# Side-chain swaps in a minibinder against a YCII-related protein

The target is a YCII-related domain-containing protein from Pseudonocardia.

Target sequence: MAFFTVVWKYTDDTELIDKARGPHGAHLKELIGAGSLRIAGPFEDGTGGILVLEVAGQEELKPLLDEDPYVAQGVVVDTQIYPFKPVLGALAG

Starting binder: SKKEVEDLEDLLALLTNQIKIKIEAIEALIKIIEKTLEEAKAAGEEDSPETKQAVKAILQRVLIRQILLVGKIRAKKEVKAELEKAKKQ

Co-folded model of the target and the binder:
């Protein structure tokens, strides 16, 4: 398994965000239950968010992100992906 | 109501897209297994405990995705039934 940090920027269309928020939350809970999503949260200013995922590789990551209603419905306007190795902290192995 | 029908149609479209993408996710995991085995074979490590454990971990993710896929298919069927009921009212 490998870790990826995903940084999203969101649209400023608050109606679009509000419509997608419920289904987005359901998707994140599903990923948590499957062991794929380890950390997630929005930036305090509401402009985006961070996800930390543990997956088999980048090939698994792409469909998991594409399935998120925030991606499918256009809430996410920019995605940056950073593979990393958790050396210290609760995720360190 | 018209609002209820619209909400159910939106939910049906969401579930349909999620089912499609879950199938793609399962296919991606299978390709990763194939790549892992091919690389291990090239290194003479196809039967090593490390290779077997790596493949096993990915196969467990496949099983989880298949269970979730079945759940989405069942949810879609239920939403279709709710939509038909709402259209009659």
């Amino acid at each position: 398994m490998a870790f990826f940090t995903v940084v999203w920027k969101y649209t400023d269309d608050t109606e679009l965000i509000d419509k997608a928020r419920g289904p987005h939350g359901a998707h994140l809970k599903e990923l948590i239950g499957a062991g794929s999503l380890r950390i997630a949260g929005p930036f305090e200013d509401g402009t985006g968010g961070i996800l930390v995922l543990e997956v088999a590789g980048q090939e698994e990551l792409k469909p998991l992100l594409d399935e998120d209603p925030y991606v499918a419905q256009g809430v996410v306007v920019d995605t940056q992906i950073y593979p990393f190795k958790p050396v210290l902290g609760a995720l360190a192995g | 109501s018209k609002k209820e029908v619209e909400d159910l149609e939106d939910l049906l479209a969401l579930l349909t897209n999620q089912i499609k993408i879950k199938i793609e996710a399962i296919e991606a995991l299978i390709k990763i297994i194939e790549k892992t085995l091919e690389e291990a074979k090239a290194a003479g490590e196809e039967d090593s405990p490390e290779t077997k454990q790596a493949v096993k971990a990915i196969l467990q993710r496949v099983l989880i995705r298949q269970i979730l896929l079945v759940g989405k298919i069942r949810a879609k069927k239920e939403v279709k039934a709710e939509l038909e009921k709402a259209k009659k009212q």

All structures and binding effects described here are computed, not measured.

1. What does Ala25 to Met do in the binder's first helix, where the alanine rests against the target's Pro63? Prediction: Computed binding goes down relative to the starting design, which remains the running best. Methionine reaches the target's Glu60 and Leu64 as well as Pro63, but the binder's Arg65 loses touch with Leu64. The longer side chain may crowd its neighbour.

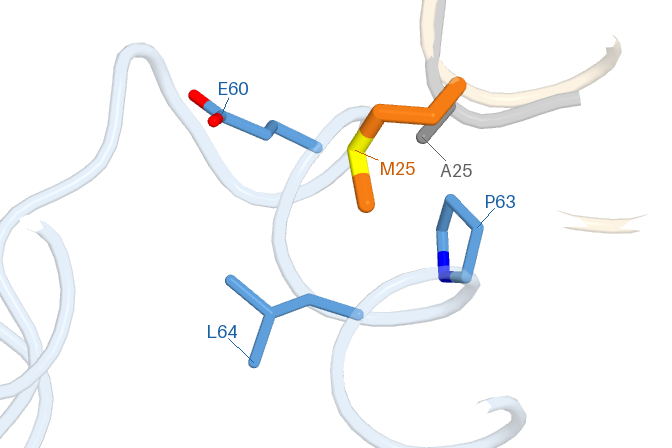
Ala25 to Met, with the old side chain in gray, the new one in orange and the target's Glu60, Pro63 and Leu64 in blue. Throughout, dashed lines are the polar contacts of just the one model drawn; some don't hold up in repeat predictions, and the text doesn't count them.

2. Leu68, in the binder's second helix, lies against the target's Glu30. What follows from Leu68 to Met? Prediction: Computed binding is about the same, and leucine stays. Methionine keeps that contact and adds the target's Ala34, suggesting that either nonpolar side chain covers this patch adequately.

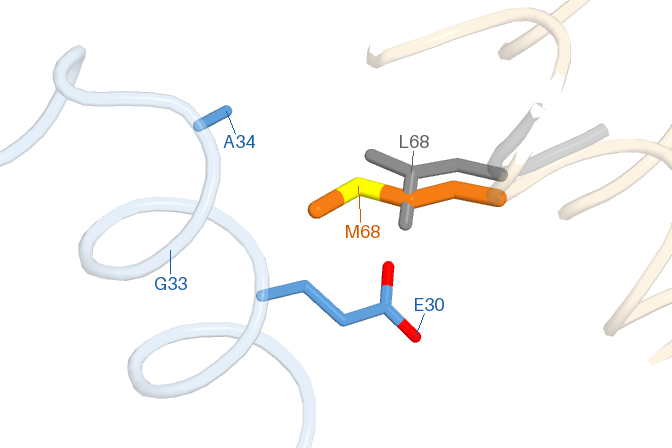
Leu68 to Met beside the target's Glu30, Gly33 and Ala34.

3. Arg61, in the binder's second helix, touches the target's Met1 and hydrogen-bonds to Ser36 and the backbone of Glu54. How does Arg61 to Lys fare? Prediction: The variant is predicted to bind far worse and is dropped. The model cannot place it reliably on the target. Lysine keeps the charge but probably cannot reproduce the hydrogen bonds of arginine's broad guanidinium group.

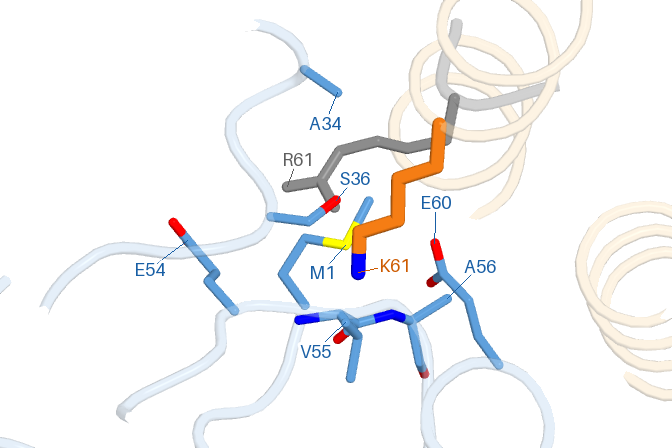
Arg61 to Lys, laid onto the earlier design's pose, with target residues including Met1, Ser36, Glu54 and Glu60.

4. What happens with Ala28 to Ser, where the binder's first helix meets the target's Glu59? Prediction: Predicted binding is much weaker, so alanine stays. Serine only grazes the target's Glu59 and Pro63. Its hydroxyl may be costly to bury without a partner, and serine is also less favorable in a helix.

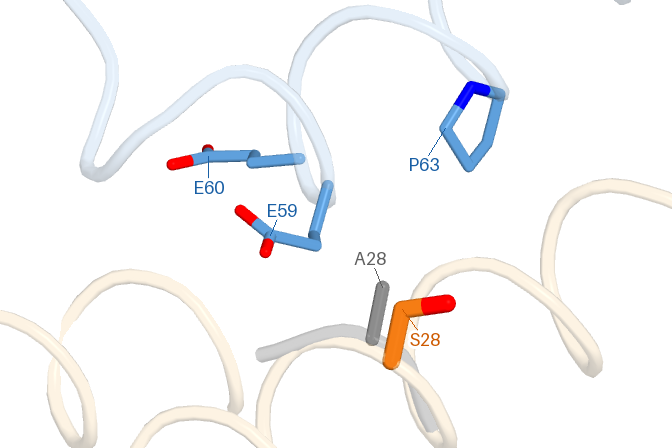
Ala28 to Ser near the target's Glu59, Glu60 and Pro63.

5. Arg65, in the binder's second helix, hydrogen-bonds to the target's Ser36, forms a salt bridge with Glu60 and touches Leu64. What does Arg65 to Phe do? Prediction: Computed binding goes up, and this becomes the running best. Phenylalanine gives up the polar links and lies against Leu64. The binder's Arg61 now pairs with Glu60 and settles against Ser36, while its Lys72 gains a salt bridge to the target's Glu67 and its Lys22 fits less closely against that glutamate. The ring likely suits the nonpolar leucine while leaving Glu60 free for Arg61.

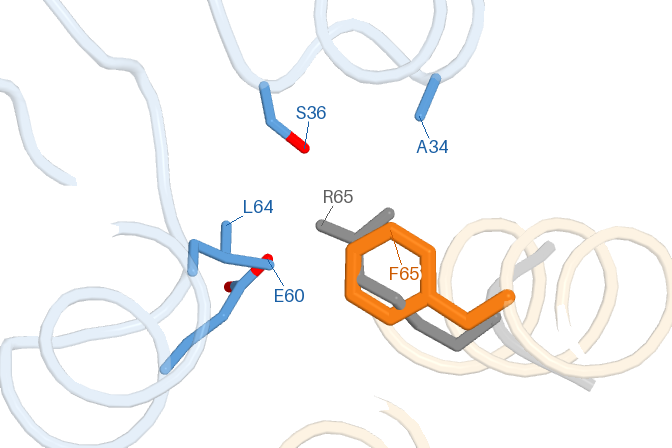
Arg65 to Phe among the target's Ala34, Ser36, Glu60 and Leu64.

6. Ala57, in the binder's second helix, only brushes the target's Met1. What comes of Ala57 to Glu? Prediction: The swap is predicted to impair binding and is not kept. Glutamate also hardly reaches Met1. The binder's Arg61 loses its contact with Met1 and trades a backbone hydrogen bond at the target's Gly35 for one at Ala34. An acid one helical turn away may pull this arginine out of position.

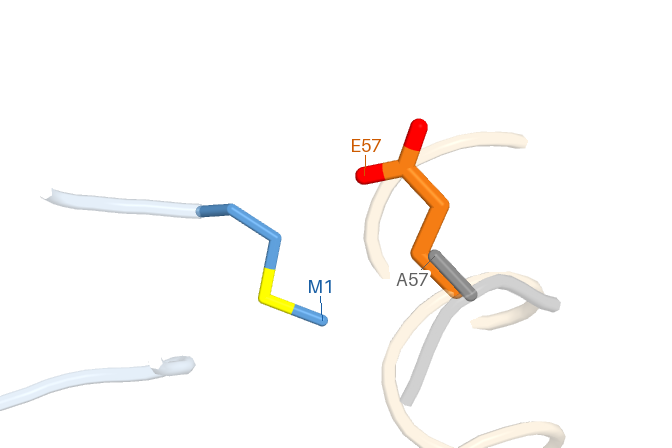
Ala57 to Glu beside the target's Met1.

7. Lys22, in the binder's first helix, forms salt bridges with the target's Glu30 and Glu67. How does Lys22 to Arg compare? Prediction: Computed binding holds level, and lysine stays. Arginine makes the same bridges, and the binder's Arg61 gains a hydrogen bond to the backbone of the target's Ala34. Either positive side chain seems to suit these acids.

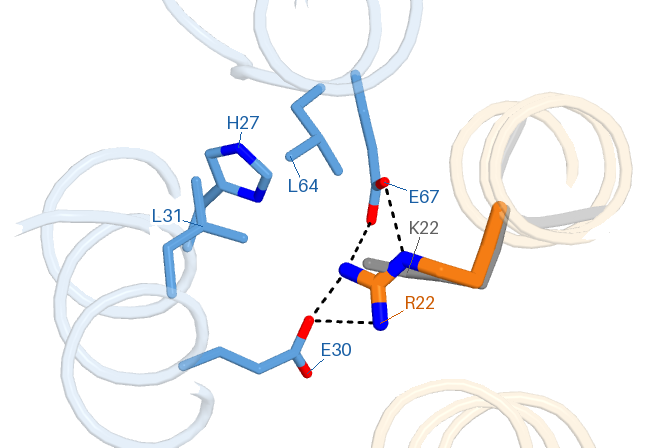
Lys22 to Arg with target residues including His27, Glu30 and Glu67.

8. With Phe65 in the binder, its Arg61 touches the target's Met1 and Ser36, pairs with Glu60, and hydrogen-bonds to Ser36 and the backbones of Gly35 and Glu54. What does Arg61 to Lys do in this setting? Prediction: Computed binding goes down sharply, and arginine is retained. As in step 3, no dependable arrangement of the complex emerges. Lysine's amino group probably cannot span this network.

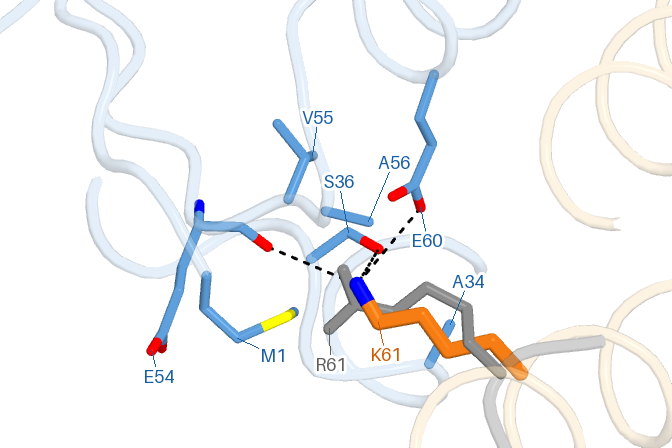
Arg61 to Lys with target residues including Met1, Ser36, Glu54 and Glu60.

9. Ile21, in the binder's first helix, sits against the target's Pro63, Asp66 and Glu67. What is the effect of Ile21 to His? Prediction: The variant is predicted to bind better and becomes the running best, with Phe65 carried along. Histidine touches the same residues, and the gains appear around it. The binder's Asn17 hydrogen-bonds to the Asp66 backbone, its Lys22 closes against Glu67, and its Glu24 meets Pro63. A flat, polar ring may fit this acidic surface better and help seat the helix.

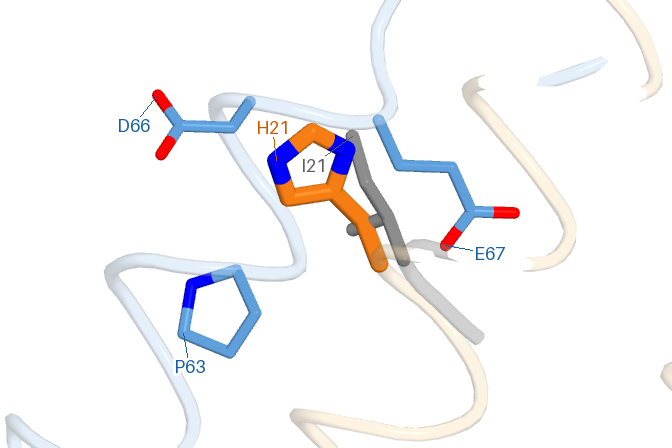
Ile21 to His facing the target's Pro63, Asp66 and Glu67.

10. The binder's His21 now contacts the target's Pro63, Asp66 and Glu67. What about His21 to Ser? Prediction: Predicted binding is weaker, so histidine stays. Serine reaches only Glu67. Among other shifts, the binder's Ala25 loses the target's Leu64, and the binder's Glu24 comes close to the like-charged Asp66. Serine is probably too small to hold the helix as the ring does.

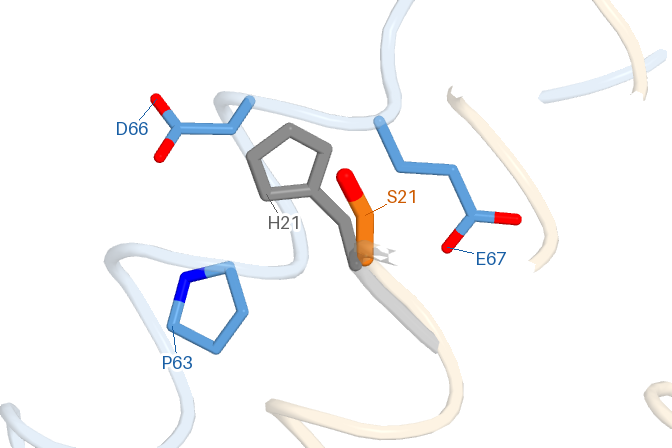
His21 to Ser facing the target's Pro63, Asp66 and Glu67.

11. Next to His21, the binder's Lys22 bridges the target's Glu30 and Glu67 and lies along the latter. What does Lys22 to Arg do here? Prediction: Predicted binding is essentially unchanged, and the running best stands. Arginine preserves these contacts, although the binder's Phe65 loses touch with the target's Glu60. The two basic residues again look interchangeable.

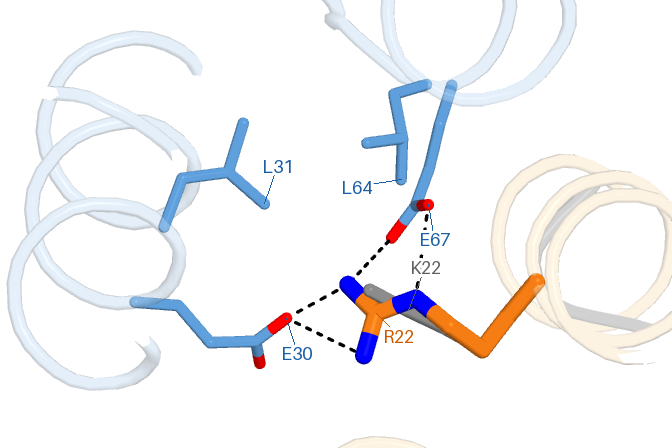
Lys22 to Arg near the target's Glu30, Leu31, Leu64 and Glu67.

12. Asp10, early in the binder's first helix, forms a salt bridge with the target's Lys19. How does Asp10 to Trp fare? Prediction: The variant is about as likely to bind, by the model, and is not adopted. Tryptophan spreads over the target's Lys19, Pro23 and Gln73 and hydrogen-bonds to Gln73. Losses may offset this: the Lys19 bridge goes, as do the links from the binder's Lys22 and Arg61 to the target's Glu30 and Ala34, respectively.

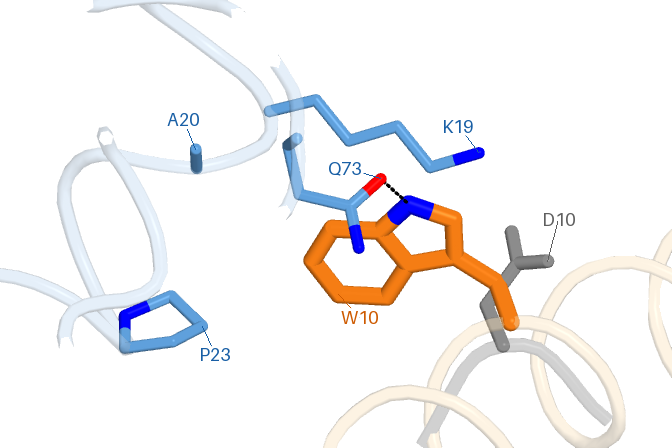
Asp10 to Trp beside the target's Lys19, Ala20, Pro23 and Gln73.

13. What follows from Ile58 to Tyr, where the binder's second helix touches the target's Ala56? Prediction: Computed binding hardly moves, and isoleucine stays. Tyrosine keeps Ala56 and also reaches the target's Met1, but contact with a possibly mobile chain end may be worth little.

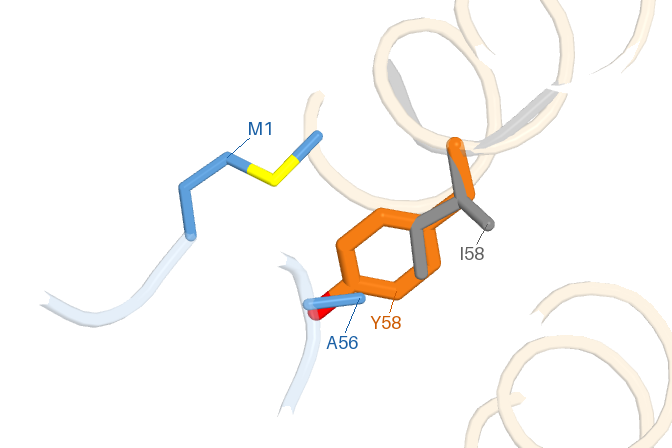
Ile58 to Tyr beside the target's Met1 and Ala56.

14. What does His21 to Val do, given that the binder's histidine lies across the target's Pro63, Asp66 and Glu67? Prediction: The swap is predicted to impair binding severely and is dropped. Valine keeps Asp66 and Glu67 but misses Pro63. The binder's Lys22, Glu24 and Ala25 also lose their close fit with the target's Glu67, Pro63 and Leu64, respectively. Valine is short, like serine, and its lack of a polar group beside the acids may add to the cost.

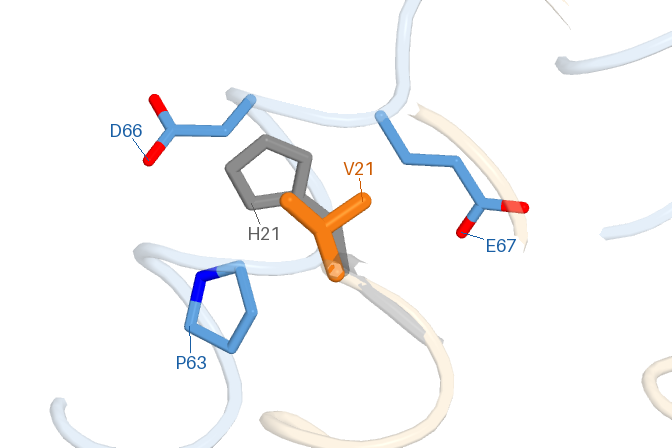
His21 to Val facing the target's Pro63, Asp66 and Glu67.

15. The binder's Asp10 still pairs with the target's Lys19. What comes of Asp10 to Thr? Prediction: The variant is predicted to bind about equally well, and aspartate stays. Threonine loses the salt bridge and only skims the target's Gln73, which suggests that the bridge contributes little.

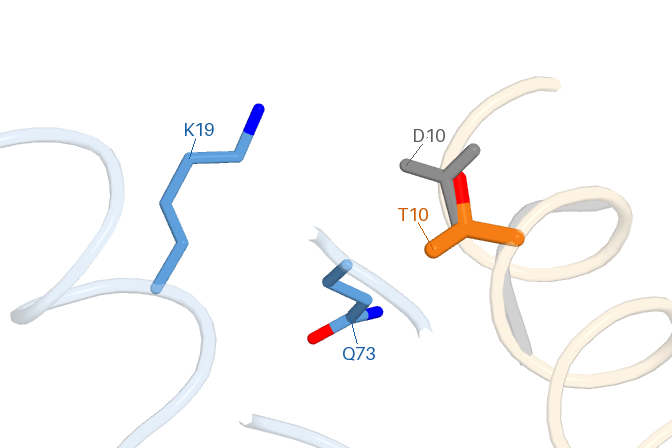
Asp10 to Thr near the target's Lys19 and Gln73.

16. Leu14, in the binder's first helix, nestles against the target's Pro23 and Pro69. What is the effect of Leu14 to Tyr? Prediction: Computed binding goes down, so leucine is kept. Tyrosine touches the same prolines, and the binder's Asn17 gains a hydrogen bond to the backbone of the target's Glu67, while the binder's Lys22 loosens against that residue. These contacts do not clearly explain the drop.

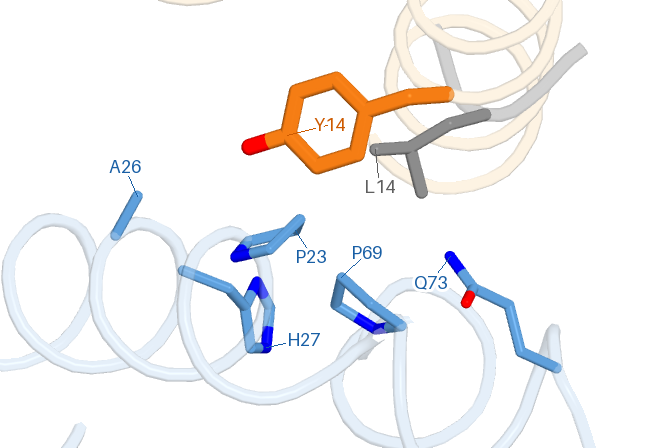
Leu14 to Tyr with target residues including Pro23, His27 and Pro69.

17. How does Leu14 to Lys fare at the same binder position, against the target's Pro23 and Pro69? Prediction: The variant is far less likely to bind, by the model, and is set aside. Lysine scarcely reaches Pro23 and leaves Pro69. The binder's Asn17 loses its hydrogen bond to the target's Asp66, and the binder's Lys22 loosens against the target's Glu67. A charged, flexible side chain is probably a poor cover for nonpolar proline rings.

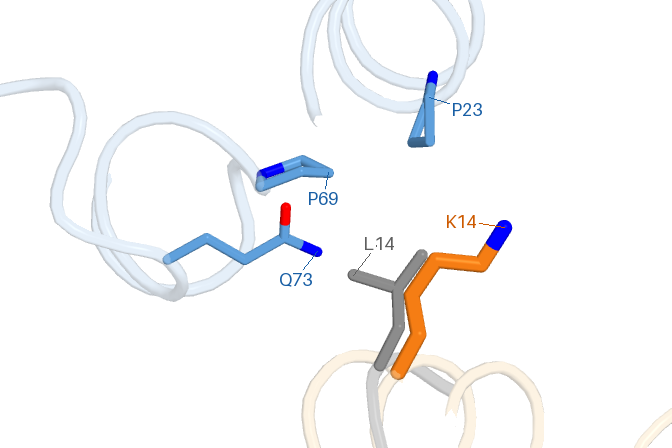
Leu14 to Lys near the target's Pro23, Pro69 and Gln73.

18. The binder's Ile58 rests on the target's Ala56. What happens with Ile58 to Leu? Prediction: Predicted binding is much the same, and isoleucine stays. Leucine makes only glancing contact with the target's Met1 and Ala56. The binder's Phe65 gains contact with the target's Ala34 as the binder's Arg61 loses its hydrogen bond there, and its Lys22 loses the bridge to the target's Glu30. A close fit at position 58 appears dispensable.

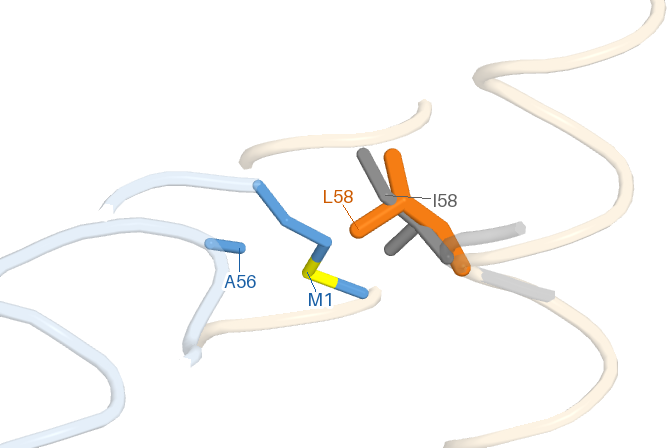
Ile58 to Leu beside the target's Met1 and Ala56.

The best design overall carries Arg65 to Phe and Ile21 to His. It is predicted to bind far better than the start, and its interface is modelled with confidence.

Final binder: SKKEVEDLEDLLALLTNQIKHKIEAIEALIKIIEKTLEEAKAAGEEDSPETKQAVKAILQRVLIFQILLVGKIRAKKEVKAELEKAKKQ

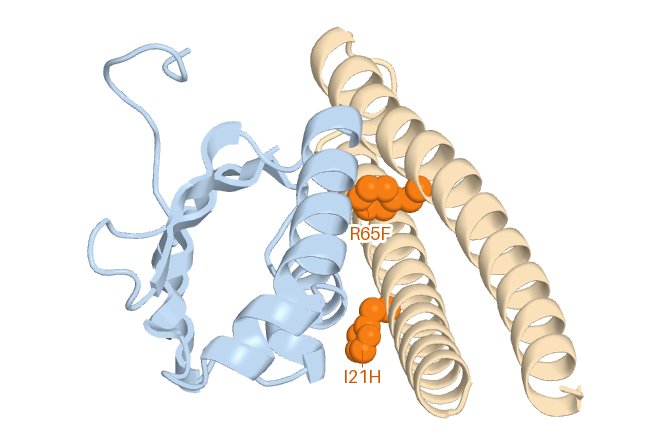
The final complex, with the target in pale blue, the binder in pale orange and the changed side chains, His21 and Phe65, as orange spheres.

On the binder's second helix, the predictions favor arginine at 61, where it engages the target's Ser36, Glu60 and nearby backbone. They prefer phenylalanine to arginine at 65, against the target's Leu64. On the first helix, they favor histidine at 21 over the target's Pro63, Asp66 and Glu67, leucine at 14 against Pro23 and Pro69, and small alanines at 25 and 28. Lysine and arginine serve equally at 22, facing the target's Glu30 and Glu67, while binder positions 10, 58 and 68 tolerate the swaps tried without benefiting from added contact.

The predictions argue against giving the binder lysine at 61, serine or valine at 21, tyrosine or lysine at 14, methionine at 25, serine at 28 or glutamate at 57.